# Tuning a nanobody against a bacterial EthD domain-containing protein

Target, the EthD domain-containing protein: MFKQICFFRKRPDMTMDEFMDYYENQHSQLAKKASLKPAIPNATRYVRRYLKPETNPVTGQVIDPGYDCLMEIWWNSREDFENSQRIISNPERLPFVKEDEKNLFASHDNPVVSVIEEYDSPMGPNGEKTHIDLRYGD

Starting nanobody: EVQLVESGGGLVQAGESLRLSCAASGSISDILAMGWYRQPPGKQREGVAAIYNTGYLHYAESVKGRFAISKANAKNTVYLQMNSLRPEDTAVYYCKVMKDYKAYWGQGTQVTVSS

Folding the sequences together gives this model.
């Protein structure tokens, strides 16, 4: 499994509702509108997460992280991701997407990371699990 | 700076039509979007419709099929054609312009729809 995460700030002249609407209905649809197939080659998930600052339960403070959206794309392997990047980097595709980013993002150069390690602790439907597994065993 | 002049509001009966206009002047190059918000009596301001320089059109669900937004690019003027008006469309309607990462707002025009 290979997961990429991107961090976006919306344009300051957009409300969150305007940003979500444009991203979901225009920006995320560019490949389809340009008749490009597949939209994100080999991807198994494409997730857009719109964010609201919340109170930190430990400190009682609200701190704005400076990002309005986390976007995730998942591939079954790094190889599937690398093949996807070769297709997307085609000069016929890439400039079209980069130009539209000016219409919704505050910056043209946004943070991108990959997930290097992931630990999943199922807690039960009502939080019944009383401990969390250790990194190298119980 | 961008200056916005709204016109076309008024009092109408339910089922009638109005056309709002908003003319942008001043530093008007490279406008990203022009659109309309409204503030019903005692409620918060809400989005109605927008037209983007990319050609994308947005409508609030409550106005789809009744309202149409359009733009005369040579005049930097946006129009809102409001058909089949209902009493719940009663509000102050505000023009909004997005340019250079700044939002500009008009003074508002009253639309009143009586039964």
């Amino acid at each position: 499994m290979f997961k990429q995460i991107c961090f976006f700030r919306k344009r300051p002249d957009m409300t969150m509702d305007e940003f979500m609407d444009y991203y979901e209905n225009q920006h995320s649809q560019l490949a389809k509108k340009a008749s490009l197939k597949p939209a994100i080659p080999n991807a198994t998930r494409y997730v857009r997460r719109y964010l609201k600052p919340e109170t930190n339960p430990v400190t009682g403070q609200v701190i704005d992280p400076g990002y309005d959206c986390l976007m995730e794309i998942w591939w079954n392997s790094r190889e599937d991701f690398e093949n996807s990047q070769r297709i997307i980097s085609n000069p016929e595709r890439l400039p079209f997407v980069k130009e539209d980013e000016k219409n919704l993002f505050a910056s043209h150069d946004n943070p991108v990371v990959s997930v290097i390690e992931e630990y999943d602790s199922p807690m039960g439907p009502n939080g019944e699990k009383t401990h969390i597994d250790l990194r190298y065993g119980d | 700076e961008v200056q916005l002049v709204e016109s076309g509001g008024g009092l109408v009966q339910a089922g009638e039509s109005l056309r709002l206009s908003c003319a942008a002047s001043g530093s008007i190059s490279d406008i990203l979007a022009m659109g309309w918000y409204r503030q019903p009596p005692g409620k918060q301001r809400e989005g109605v419709a927008a037209i983007y320089n990319t050609g994308y059109l947005h409508y609030a669900e409550s106005v789809k099929g009744r309202f149409a937004i359009s733009k005369a690019n040579a005049k930097n003027t946006v129009y809102l054609q409001m058909n089949s008006l209902r009493p719940e469309d009663t509000a102050v309607y505000y023009c909004k312009v997005m340019k250079d990462y700044k939002a500009y707002w008009g003074q508002g025009t009253q639309v009143t729809v009586s039964s």

The site on the target comprised a helical face (Asp17, Glu18, Asp21, Tyr22, Asn25, Gln26), the loop around Arg11 and Asp13, and a stretch from Glu101 to His108. Numbering is sequential along each chain, with no antibody scheme applied.

All structures and outcomes here were computed, not measured, so real binding may differ. Each mutant was built on and compared with the best design so far, called the reference.

## 1. Tyr56Ala and Tyr101Phe

These swaps were expected to reduce affinity greatly, and no reliable pose emerged. In CDR2, Tyr56 had hydrogen-bonded to target Asp21 and Asn25 and rested against target Tyr22 and Gln26. Alanine offers neither the reach nor a polar group, making it the likelier culprit, since phenylalanine kept the CDR3 ring that had lain against target Arg11 and Pro12.

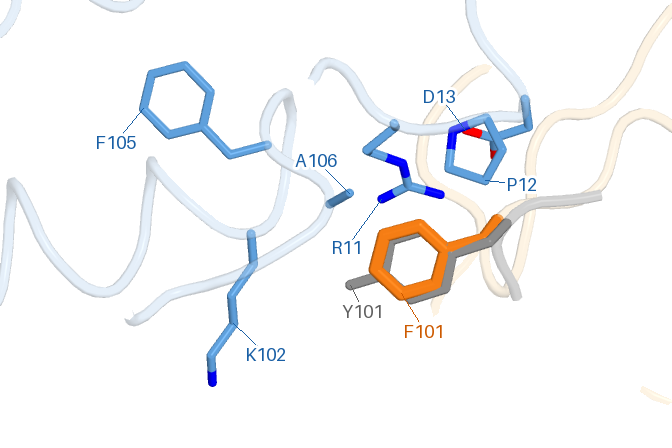
Tyr101Phe near target Arg11, Pro12 and Asp13, with the old side chain gray, the new one orange and target residues blue. Throughout, dashed lines are the polar contacts of just the one model drawn; the text follows the consensus of the predictions, so the two can differ.

## 2. His58Tyr and Lys102Glu

Predicted affinity increased, and this mutant became the reference. In CDR2, Tyr58 traded histidine's hydrogen bond to target Asp21 for packing against both Glu18 and Asp21. In CDR3, the binder's Lys102 had only grazed target Asp13, whereas Glu102 hydrogen-bonded through its backbone to target Arg11. Binder Tyr52 also gained a hydrogen bond to target Glu18. Neither swap could be credited alone.

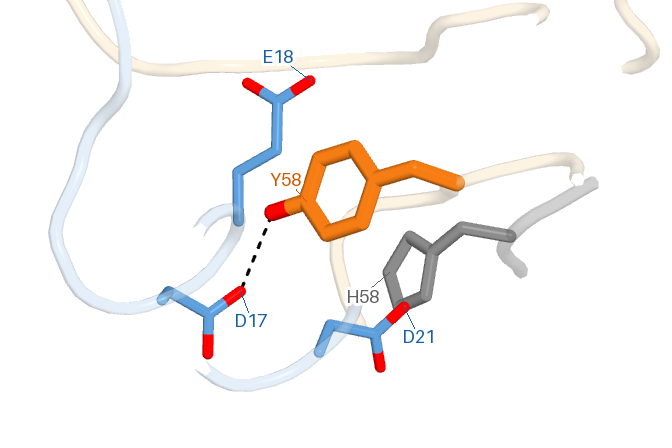
His58Tyr beside target Asp17, Glu18 and Asp21.

## 3. Leu32His and Tyr101Phe

The pair was predicted to be helpful and was carried forward. In CDR1, Leu32 had touched target Lys102; the more polar histidine kept that contact, reached target Asn103 and hydrogen-bonded to target Glu99.

Binder Tyr101 by now lay against target Lys102, Ala106, Ser107 and His108. Phenylalanine gave up a hydrogen bond to the His108 backbone but added packing against target Phe105, suggesting that the hydroxyl was dispensable.

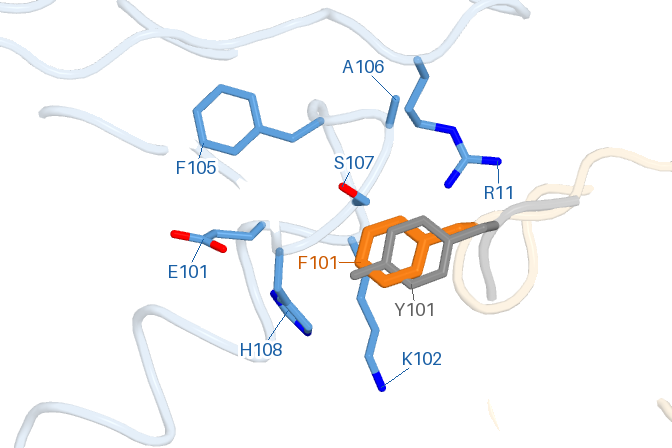
Tyr101Phe among target Lys102, Phe105, Ala106, Ser107 and His108.

## 4. Tyr56Lys, Lys96Arg and Asp100Thr

Predicted affinity fell sharply, with no dependable pose. Binder Lys96 had formed a salt bridge with target Asp13, and binder Asp100 another with target Lys102. Arginine kept the charge in a bulkier form, threonine removed it, and lysine at 56 replaced a ring with a flexible chain. Any of these could have contributed.

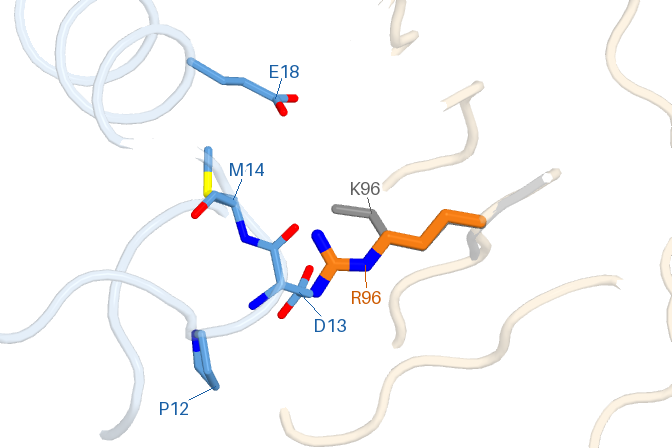
Lys96Arg, laid onto the reference pose, near target Asp13 and Glu18.

## 5. Thr54Val and Tyr56His

These CDR2 swaps were predicted to be roughly harmless but no help, so the reference stayed. Val54 packed against target Tyr22, which threonine had only brushed. His56 still bonded to target Asp21 and exchanged tyrosine's bond to Asn25 for one to Gln26. A smaller polar ring apparently sufficed.

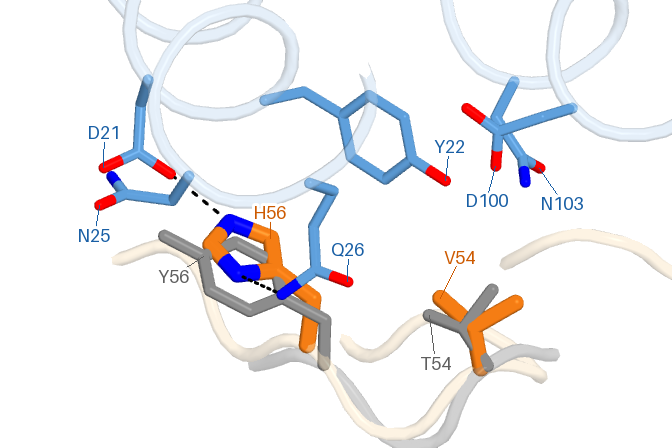
Tyr56His and Thr54Val facing target Asp21, Tyr22, Asn25 and Gln26.

## 6. His32Ser, Tyr58Arg and Asp100Gln

This mutant was expected to reduce affinity. Arg58 made a salt bridge with target Asp21, but Gln100 had a neutral hydrogen bond to target Lys102 in place of a salt bridge. Ser32 bonded to target Asn103 yet lost histidine's packing and its bond to Glu99. Binder Tyr52 and Tyr56 also lost bonds to target Glu18 and Asn25, respectively. These losses seemingly outweighed the new charge pair.

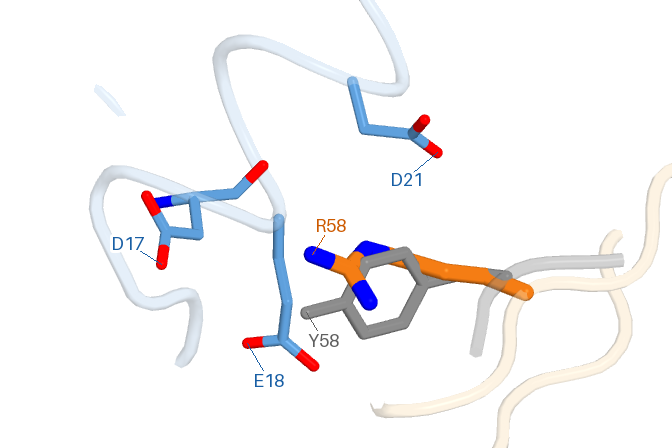
Tyr58Arg next to target Asp17, Glu18 and Asp21.

## 7. His32Arg and Tyr52Leu

Both together were predicted to be very harmful, and the pose was uncertain. In CDR2, Tyr52 had bonded to target Glu18 while packing against Tyr22 and Asn103; leucine cannot hydrogen-bond through its side chain. Arginine at 32 may also have brought unwelcome positive charge near target Lys102.

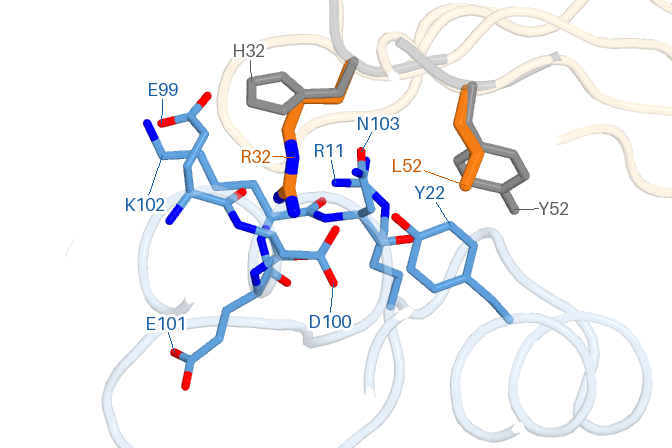
His32Arg and Tyr52Leu, laid onto the reference pose, near target Tyr22, Glu99, Lys102 and Asn103.

## 8. Thr54Ile, Asp100Glu and Phe101Asn

Predicted affinity decreased steeply, and the binder shifted. Ile54 packed against target Tyr22, but Glu100, despite keeping its charge, held no steady contact. Asn101 left the patch around target Phe105 for Arg11 and Pro12. This suggested that CDR3 depended on the shorter acid, the aromatic ring, or both.

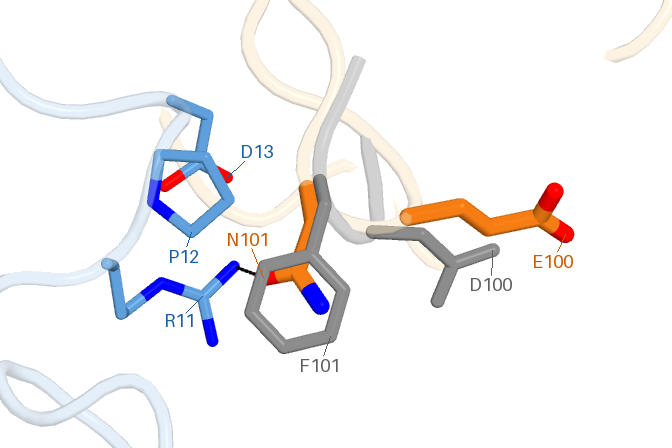
Phe101Asn and Asp100Glu near target Arg11, Pro12 and Asp13, with the old binder laid onto the new pose.

## 9. Tyr52Trp and Tyr58Met

A large drop in affinity was predicted. Trp52 still packed against target Tyr22 and Asn103, and Met58 against target Glu18 and Asp21. The hydrogen bond from binder position 52 to target Glu18 disappeared, which may have mattered, though the contacts did not fully explain so large a loss.

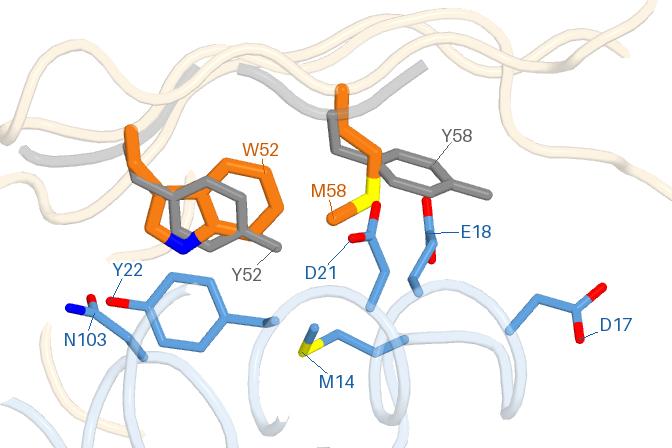
Tyr52Trp and Tyr58Met against target Glu18, Asp21, Tyr22 and Asn103.

## 10. His32Leu, Tyr58Val and Met98Gln

These swaps were expected to reduce affinity severely, leaving no trustworthy pose. Restoring Leu32 removed the group that had bonded to target Glu99, and Val58 was probably too short to cover target Glu18 and Asp21. Glutamine made CDR3 position 98 more polar, where methionine had packed against target Arg11 and Asn103.

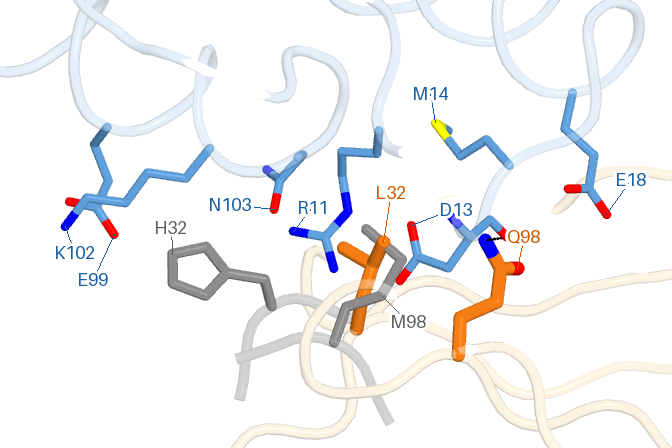
His32Leu and Met98Gln near target Arg11, Glu99, Lys102 and Asn103.

## 11. Ala50Phe, Asn53Tyr and Tyr56Val

This CDR2 trio was predicted to be strongly harmful and could not be placed reliably. Ala50 had sat just within reach of target Glu18, and Asn53 had bonded to target Asn103, so large rings may have crowded the interface. Val56, like alanine earlier, had no side-chain group to bond with target Asp21.

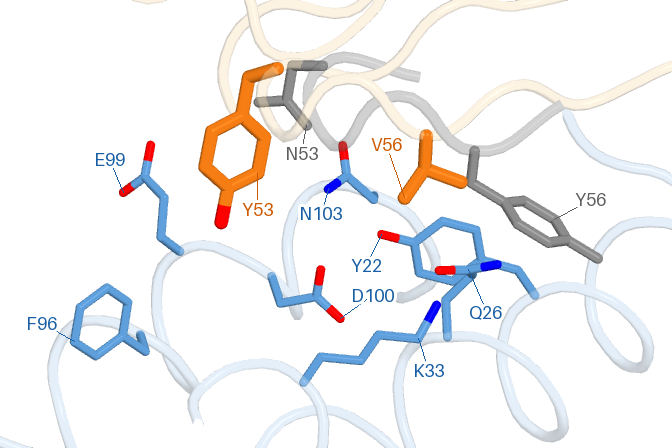
Tyr56Val and Asn53Tyr near target Tyr22, Gln26 and Asn103.

## 12. Tyr58Asn and Lys96Thr

Predicted affinity decreased greatly, and the pose was unresolved. Threonine could not reproduce the salt bridge from binder Lys96 to target Asp13, while asparagine offered less surface than Tyr58 to target Glu18 and Asp21. Their shares of the loss could not be separated.

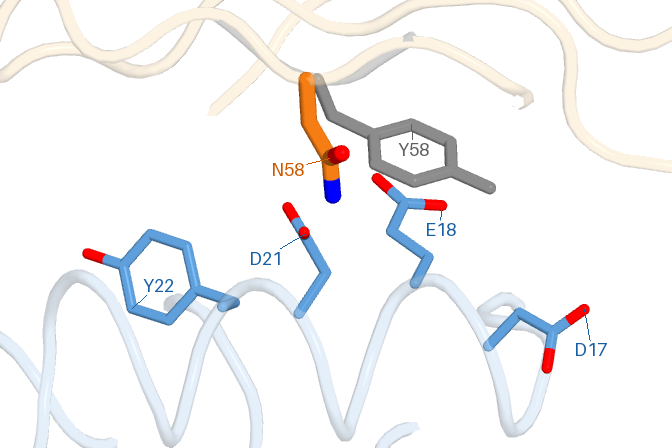
Tyr58Asn, laid onto the reference pose, beside target Asp17, Glu18, Asp21 and Tyr22.

## 13. Asn53Asp, Thr54Val and Tyr56His

This combination was expected to enhance affinity and became the reference. Val54 packed against target Tyr22 and Gln26, as did His56, which retained the bond to target Asp21. Binder His32 switched its hydrogen bond from target Glu99 to Asn103, while binder Tyr58 and Met98 reached target Asp17 and Met14, respectively.

Only Asn53Asp distinguished this from mutant 5, so it made the difference in this background. Yet Asp53 lost asparagine's bond to target Asn103 and held no steady contact, so its benefit was probably indirect.

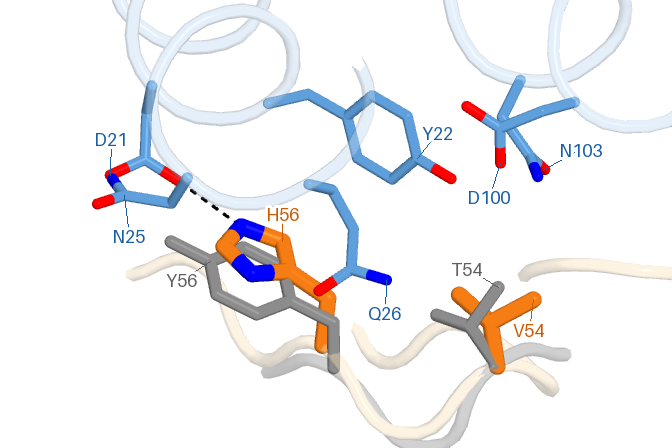
Tyr56His and Thr54Val alongside target Asp21, Tyr22, Asn25 and Gln26.

## 14. Tyr52Arg and Asp100Ser

The swaps were predicted to be very harmful, with no convincing pose. Arginine might have paired with target Glu18, but lacked the ring that had packed against target Tyr22 and Asn103. Serine removed the charge facing target Lys102.

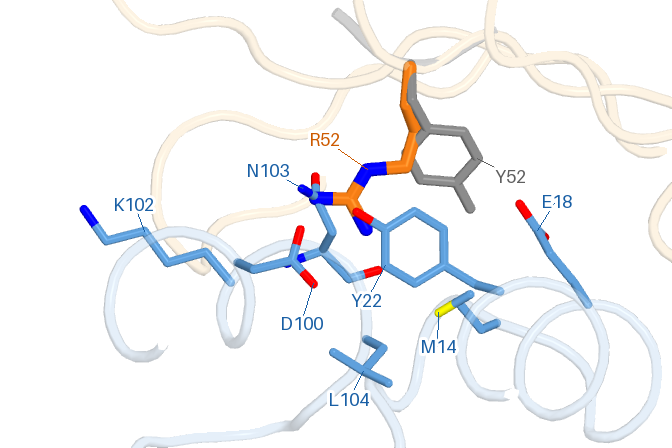
Tyr52Arg, laid onto the reference pose, near target Glu18, Tyr22 and Asn103.

## 15. Leu57Gly and Asp100Asn

Predicted affinity dropped markedly, and no firm pose was found. Asparagine preserved aspartate's shape but could not form its salt bridge to target Lys102. Binder Leu57 had hardly contacted target Asp21, though glycine may have loosened CDR2.

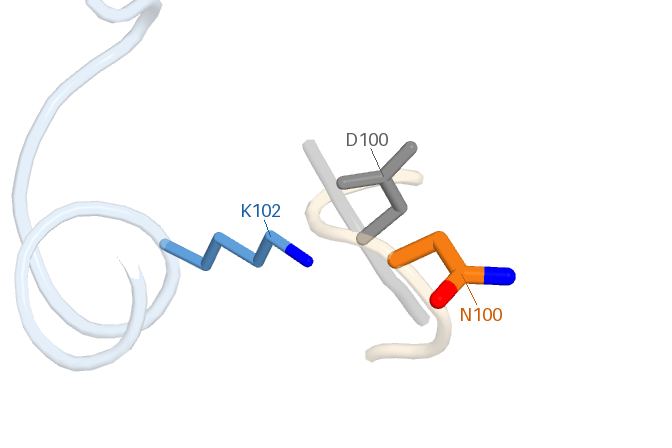
Asp100Asn, laid onto the reference pose, beside target Lys102.

## The resulting design

Mutant 13 was the best overall, with a confidently modelled interface and much higher predicted affinity than the start. It carried Leu32His, Asn53Asp, Thr54Val, Tyr56His, His58Tyr, Tyr101Phe and Lys102Glu.

Final nanobody: EVQLVESGGGLVQAGESLRLSCAASGSISDIHAMGWYRQPPGKQREGVAAIYDVGHLYYAESVKGRFAISKANAKNTVYLQMNSLRPEDTAVYYCKVMKDFEAYWGQGTQVTVSS

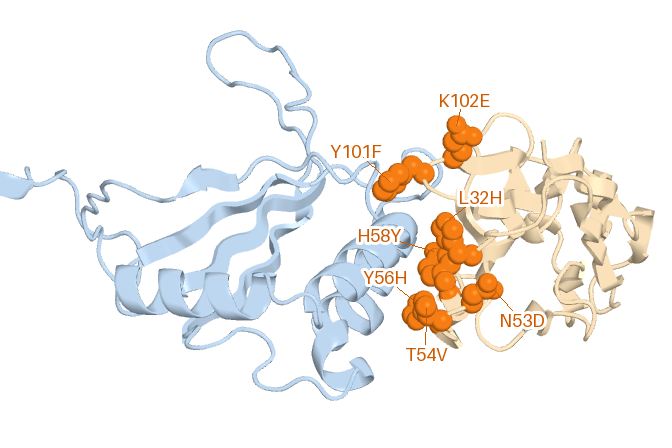
The whole final complex, with the target pale blue, the binder pale orange and side chains that differ from the start as orange spheres.

## What the predictions favored

Against the target's helical face, the predictions favored polar rings: Tyr52 at target Glu18 and Tyr22, tyrosine or histidine at 56 bonding to target Asp21, and Tyr58 over target Glu18 and Asp21. Binder Val54 with His56 helped only once Asp53 was present.

In CDR3, they favored Lys96 opposite target Asp13, Asp100 opposite target Lys102, and an aromatic ring at 101 near target Phe105. Binder Met98 and the Glu102 backbone met target Arg11, His32 met target Lys102 and Asn103, and framework Tyr37 bonded to target Asp13 and Glu18.

The changes to avoid were removing the ring at binder position 56 or 101 and replacing the binder's Tyr52, Tyr58, Lys96 or Asp100, even conservatively. Every such mutant lowered predicted affinity, although each carried multiple swaps, so individual blame remained an inference.